Q: The target is cytochrome c from a Leptospiraceae bacterium: MIRCFPLVLVLFAFCGDPLEEPAVAKYREGLKADQLQGFDAYARNNCHGCHGLNGDGTGPLNAGHRYSIPDFRNADTFRNGSDVSSIQHSIEFGVKNGKTGMQAYQNIPVEKREKIAEYIHSLANP

The starting nanobody is: EVQLVESGGGLVQAGGSLRLSCVASGISIGFHYVAWYRQPPGNERDWVATIFGSITVYADSVKGRFTVSRDNAKNTLYLQMNSLEPEDTATYYCWDWSVEIWGQGTLVTVSS

Here is the predicted structure of the unmutated complex.
Amino acid sequence: MIRCFPLVLVLFAFCGDPLEEPAVAKYREGLKADQLQGFDAYARNNCHGCHGLNGDGTGPLNAGHRYSIPDFRNADTFRNGSDVSSIQHSIEFGVKNGKTGMQAYQNIPVEKREKIAEYIHSLANP
Amino acid sequence: EVQLVESGGGLVQAGGSLRLSCVASGISIGFHYVAWYRQPPGNERDWVATIFGSITVYADSVKGRFTVSRDNAKNTLYLQMNSLEPEDTATYYCWDWSVEIWGQGTLVTVSS
């Protein structure tokens, strides 16, 4: 019996890797080589759902504008600082913003959180 | 040709239920980020609900009353609307965020 991650490569396209989503794949084609590891971790952890592919806060999960989300392209919008270590801290412990803050992501391994933070930092420092 | 076609709208009394369908053709929507919007008469289009992978989110005004779902075998997005109120009267649209295509809409009228 074969599960949704089967032995045949052609069937893997249907198991839901965020990098295979058409808009994600298209956006990724325009990234610089040093952004790819961070972006891949960002997308595979669904950060773009709220923050958008380019970090502008317009992801599909924020379609109603129900969250006050920083625009990562503007360092002045970060609540806890915009350097890589501060961004990693925000991912690890979350960000309080009344009822609309960001949850903690301690379940993401530290090396992936650091790569995500590097991608986010790159959006404010192109 | 890529199309999204909504159906299932109609006239219903307050407290009633409707299920809307949005059938995609020309593309598979199985991994796509998809949503329902509605446009009340004389107003702008408002967000209703989104499917993002395994995550579903709803506007506060419909939470607990509306349920969005997807049947990938039928290439169809659904909106189950329960406990309908006159304020739910609108043209309902499906939206495919991944390829930026709107459906044509289906009118829902809720009478008191």

A: Every structure and every effect on binding discussed here comes from computation, not experiment.

Q: Numbering each chain sequentially, are the binder substitutions H32Y, T50V and W97E expected to make the association less stable?

A: Yes, it is predicted to be far less stable. Valine lacks the hydroxyl with which Thr50 hydrogen-bonds to the backbone of target Pro60, and glutamate puts a charge where Trp97 meets nonpolar target Ala23, Leu53 and Pro60. His32, against target Pro22, also changes. No reliable pose emerges, so the cause is uncertain.

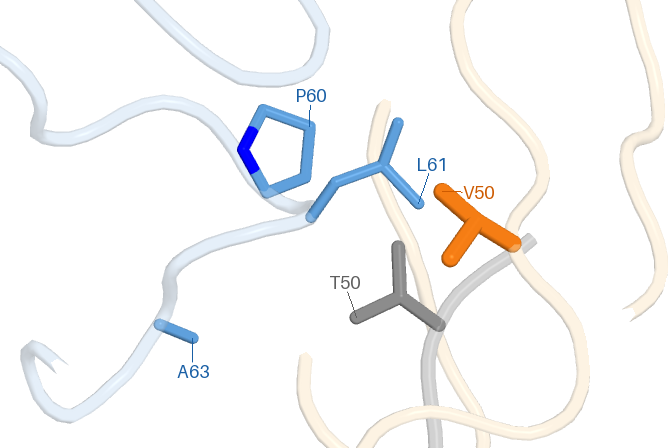
T50V near target Pro60, Leu61 and Ala63, with the old side chain gray, the new one orange and target residues blue. In every panel, a dashed line is a polar contact in that particular model; the description keeps to bonds found in a majority of the models.

Q: Is a variant with Y33R, F52Y and I55T expected to keep, gain or lose binding?

A: It is likely to lose a great deal, and cannot be placed confidently. In the baseline, Tyr33 and Phe52 both contact target His48 and Pro60, while Ile55 touches target Leu61. More polar replacements may suit this patch poorly.

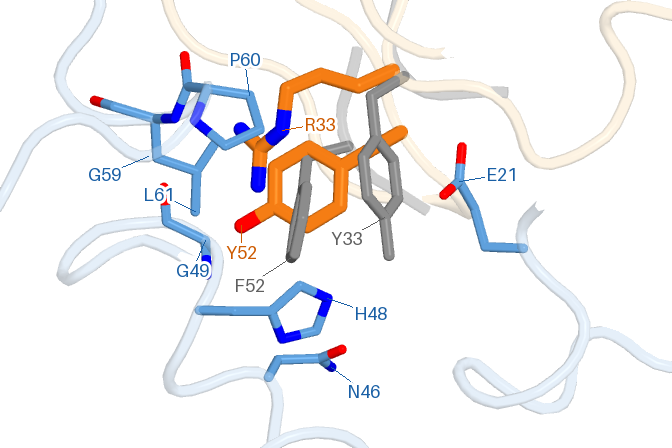
Y33R and F52Y overlaid on the earlier pose, near target His48, Pro60 and Leu61.

Q: Would F31N with S98L be expected to raise or lower binding?

A: Lower it sharply, most likely. The pair removes Phe31's ring from target Gly16 and Ser98's hydrogen bond to target Glu21. Without a dependable pose, neither loss can be singled out.

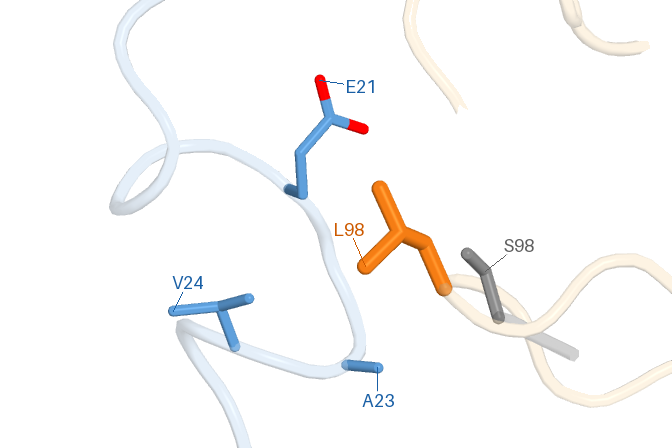
S98L beside target Glu21, Ala23 and Val24.

Q: Is F31N and S98L together with T56I an improvement over the baseline?

A: No, it is a large predicted step backward, again with no settled pose. Binder Thr56 has no lasting target contact, and replacing it does not rescue the pair.

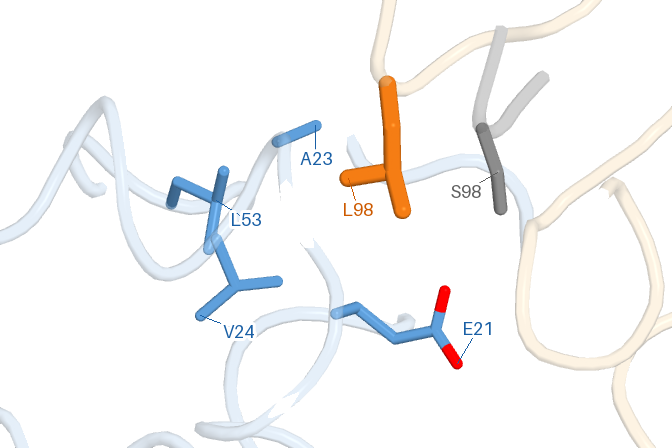
S98L with target Glu21, Ala23, Val24 and Leu53.

Q: Would T50V, F52I and I55L make predicted binding weaker or stronger?

A: Much weaker, most likely. Thr50's hydroxyl goes again, and isoleucine may not cover what Phe52 spans: target Asn46, His48, Gly49, Pro60 and Leu61. The new contacts are unresolved.

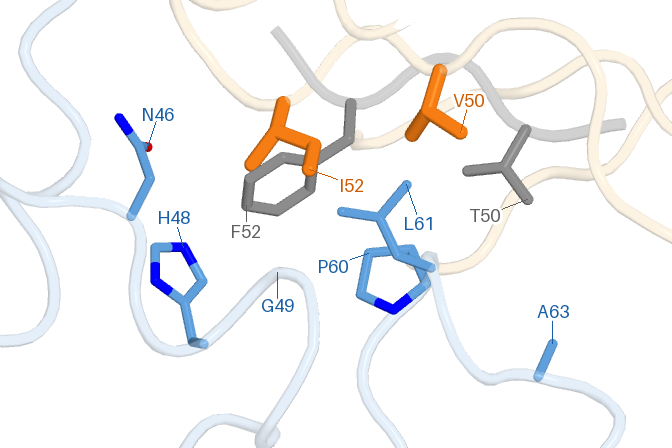
F52I and T50V near target Asn46, His48 and Pro60.

Q: Do F31W, Y33H and T50W destabilize the modelled association?

A: Yes, severely, in the prediction. Tryptophan may be too bulky for Thr50's place against target Pro60, and histidine offers that proline less surface than Tyr33 does. There is no trustworthy pose to confirm either idea.

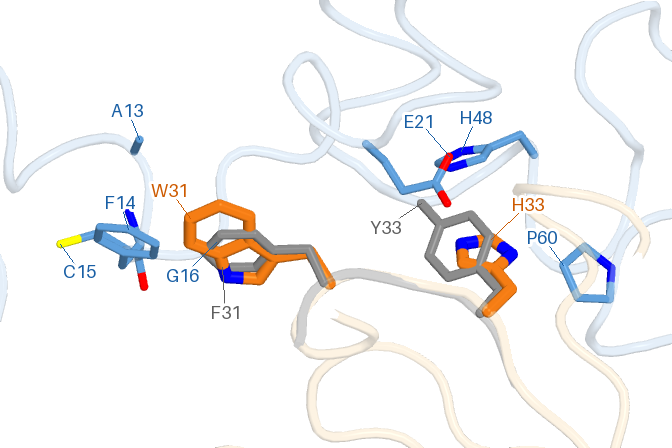
Y33H and F31W overlaid on the earlier pose, near target Gly16, Glu21 and His48.

Q: Are H32R, Y33F and S98Y expected to keep, gain or lose binding?

A: They are predicted to gain binding, and become the baseline. The pose shifts, and Arg32 forms a salt bridge with target Glu21, where histidine touched target Pro22. Phe33 gives up tyrosine's hydrogen bond to target His48 and lies against target Gly49, Pro60 and Leu61.

Tyr98 now supplies a hydrogen bond to that histidine, and trades serine's bond to target Glu21 for packing against Glu21 and Val24. Binder Trp97 leaves target Ala23. The substitutions seem to redistribute the work, so none earns the credit alone.

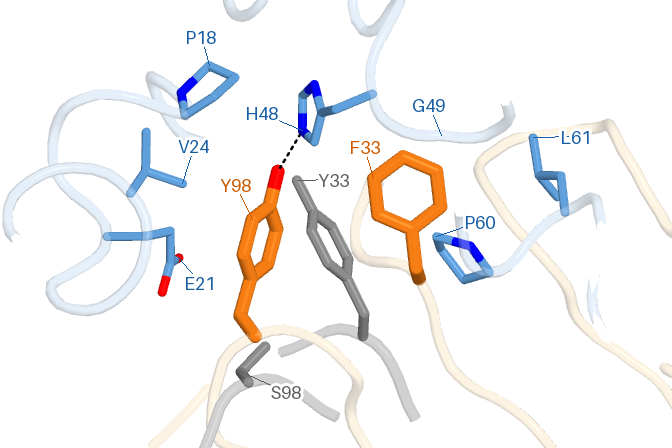
Y33F and S98Y among target Glu21, Val24, His48 and Pro60.

Q: Relative to this baseline, are G53R and W97Y predicted to raise or lower binding?

A: Raise it, most likely, so both carry forward. Binder Arg53 only grazes target Asn46, where glycine had no steady contact. Tyr97 keeps tryptophan's contact with target Pro60 but drops target His48 and Leu53. These contacts do not explain the gain.

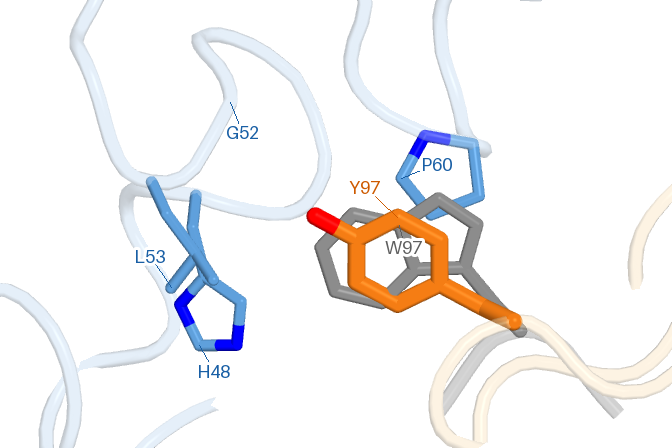
W97Y beside target His48, Leu53 and Pro60.

Q: Is the F31N, R32H and V99L variant an improvement?

A: Yes, a predicted improvement, and the new baseline. Leu99 rests on target Pro22, whereas valine had no steady partner. His32 replaces the salt bridge to target Glu21 with a hydrogen bond and packing. Asn31 merely brushes target Cys15 and Gly16, where phenylalanine had come to lie on target Ile2 and Cys15.

Target Ala23 also gains a backbone-to-backbone hydrogen bond with binder Tyr98 and a contact with binder Glu100. A better-seated CDR3 loop may be the reason. F31N, present in earlier losses, is evidently tolerable in this setting.

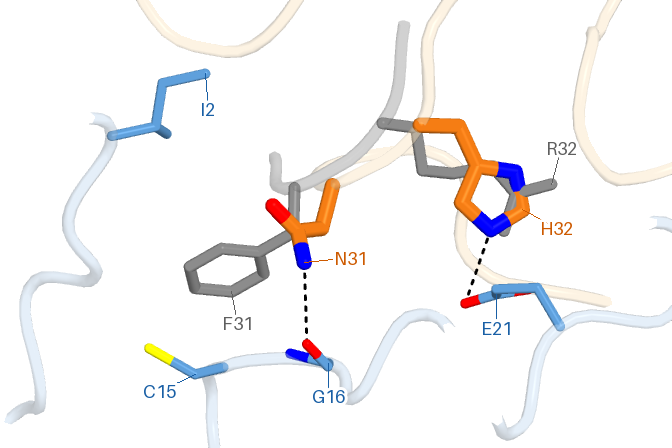
F31N and R32H near target Ile2, Cys15, Gly16 and Glu21.

Q: Would a variant with F33Y and Y98N be expected to bind more weakly or more strongly?

A: Far more weakly, most likely. Tyr33 keeps phenylalanine's contacts. Asn98 retains the backbone bond to target Ala23 but loses target Val24 and His48, and binder His32 lets go of target Glu21. That suggests position 98 matters, though it is not changed alone.

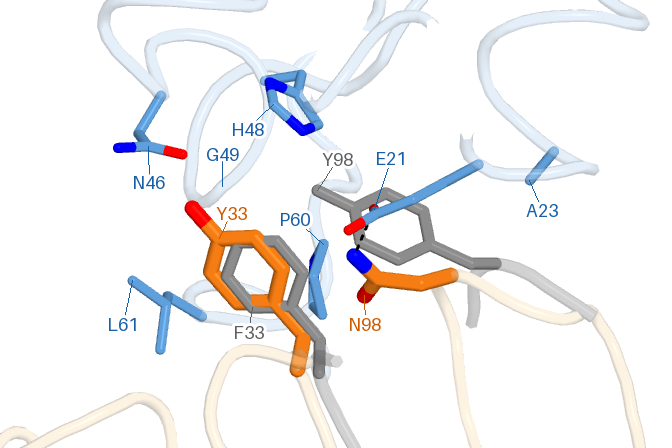
F33Y and Y98N near target Glu21, His48 and Pro60.

Q: Do Y58F, Y97W and Y98I make the modelled complex less stable?

A: Yes, it is computed to be much less stable, with no clear pose. Tyr58 bonds to target Arg66 through its backbone, which phenylalanine retains, and Trp97 served in earlier baselines. Suspicion falls on Ile98, whose side chain cannot hydrogen-bond to target His48.

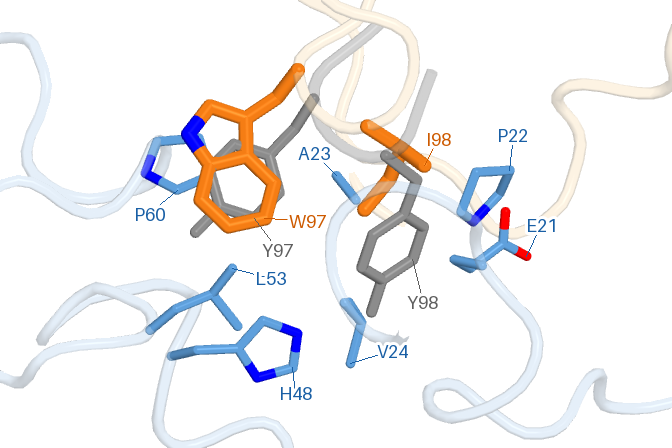
Y98I and Y97W near target Val24, His48 and Pro60.

Q: With F52Y, R53S and Y98R, is binding expected to be kept, gained or lost?

A: Much is likely lost. In the baseline, binder Phe52 and Arg53 now both touch target Ile2, and the arginine hydrogen-bonds to its backbone. Serine may fall short of it, while Arg98 gives up the ring against target Val24. The variant's placement is uncertain.

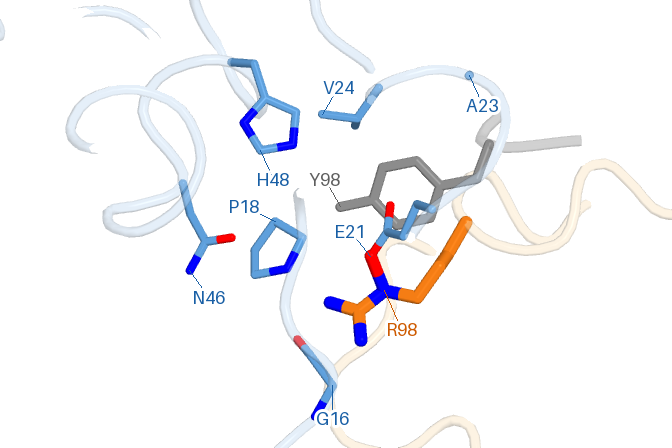
Y98R near target Glu21, Val24 and His48.

Q: Would F33K, R53L and L99R be expected to raise or lower binding?

A: Lower it greatly, most likely. Charges replace Phe33 and Leu99, which cover target Pro60 and Pro22, and leucine's side chain cannot hydrogen-bond to target Ile2. Charge against nonpolar rings is a plausible cause, though no firm pose shows it.

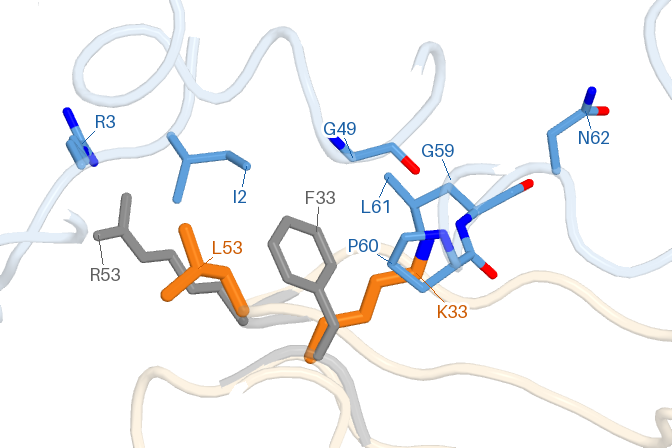
F33K and R53L overlaid on the earlier pose, near target Ile2, Pro60 and Leu61.

Q: Do Y97W, Y98L and L99V improve on the baseline?

A: No, they are a big step backward in predicted binding. Trp97 adds contacts with target His48 and Leu53, and Val99 still touches target Pro22. Leu98 keeps the backbone bond but loses target Val24 and the hydrogen bond to His48, as Asn98 does, which again implicates the missing tyrosine.

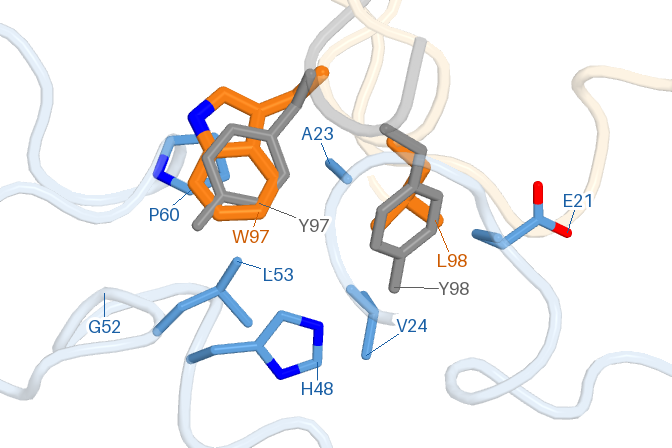
Y98L and Y97W near target Val24, His48 and Leu53.

Q: Are F33Q and Y97V predicted to weaken or strengthen binding?

A: Weaken it markedly, most likely, and no convincing pose appears. Both original rings lie on target Pro60, and glutamine and valine probably cover it less well.

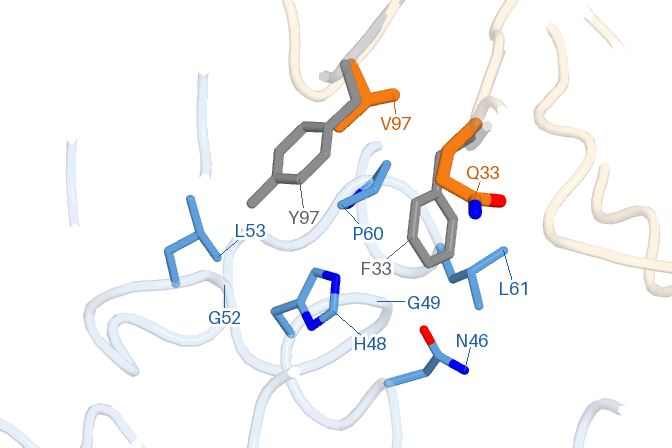
F33Q and Y97V overlaid on the earlier pose, near target Gly49, Pro60 and Leu61.

Q: Do Y58I, A59G and Y97E make the computed association less stable?

A: Yes, it is expected to be far less stable. Glutamate replaces the ring on target Pro60 with a charge. Ala59 has no steady contact, but glycine there might loosen the neighboring backbone that bonds to target Arg66. With the pose undetermined, both remain inferences.

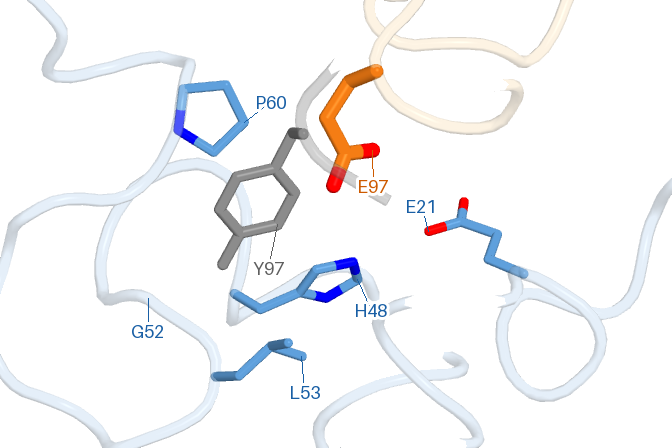
Y97E near target His48, Leu53 and Pro60.

Q: Which design is best overall?

A: The baseline from round nine, predicted to bind far better than the start, with a confidently modelled interface. It carries F31N, Y33F, G53R, W97Y, S98Y and V99L: EVQLVESGGGLVQAGGSLRLSCVASGISIGNHFVAWYRQPPGNERDWVATIFRSITVYADSVKGRFTVSRDNAKNTLYLQMNSLEPEDTATYYCWDYYLEIWGQGTLVTVSS

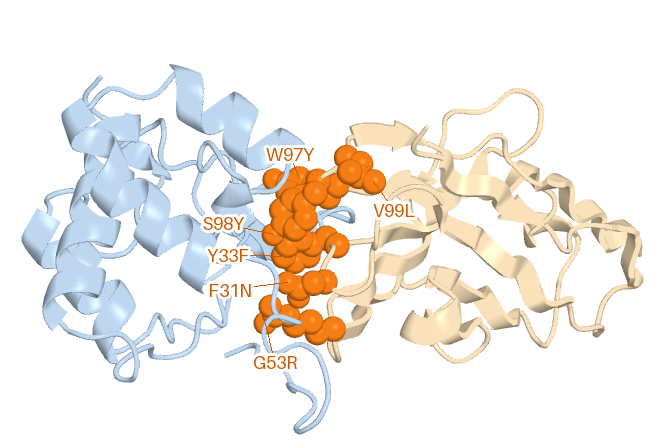
The final complex, target pale blue and binder pale orange, with side chains that differ from the start as orange spheres.

Q: What does this target want from a binder?

A: The predictions favor aromatic cover for target Pro60 from binder Phe33 and Tyr97, with Thr50 hydrogen-bonding to that proline's backbone. They favor Tyr98, whose ring meets target Glu21 and Val24 while its hydroxyl reaches target His48. Nearby, they favor a polar partner for target Glu21 at binder position 32, and nonpolar Leu99 on target Pro22. Binder Phe52 and Arg53 hold target Ile2, while Trp47, Asp60 and the Tyr58 backbone engage target Arg66.

They disfavor combinations that put a charge at binder position 33, 97 or 99, or replace Thr50, Phe52 or Tyr98. Every round changes several residues, so each single-position preference is an inference.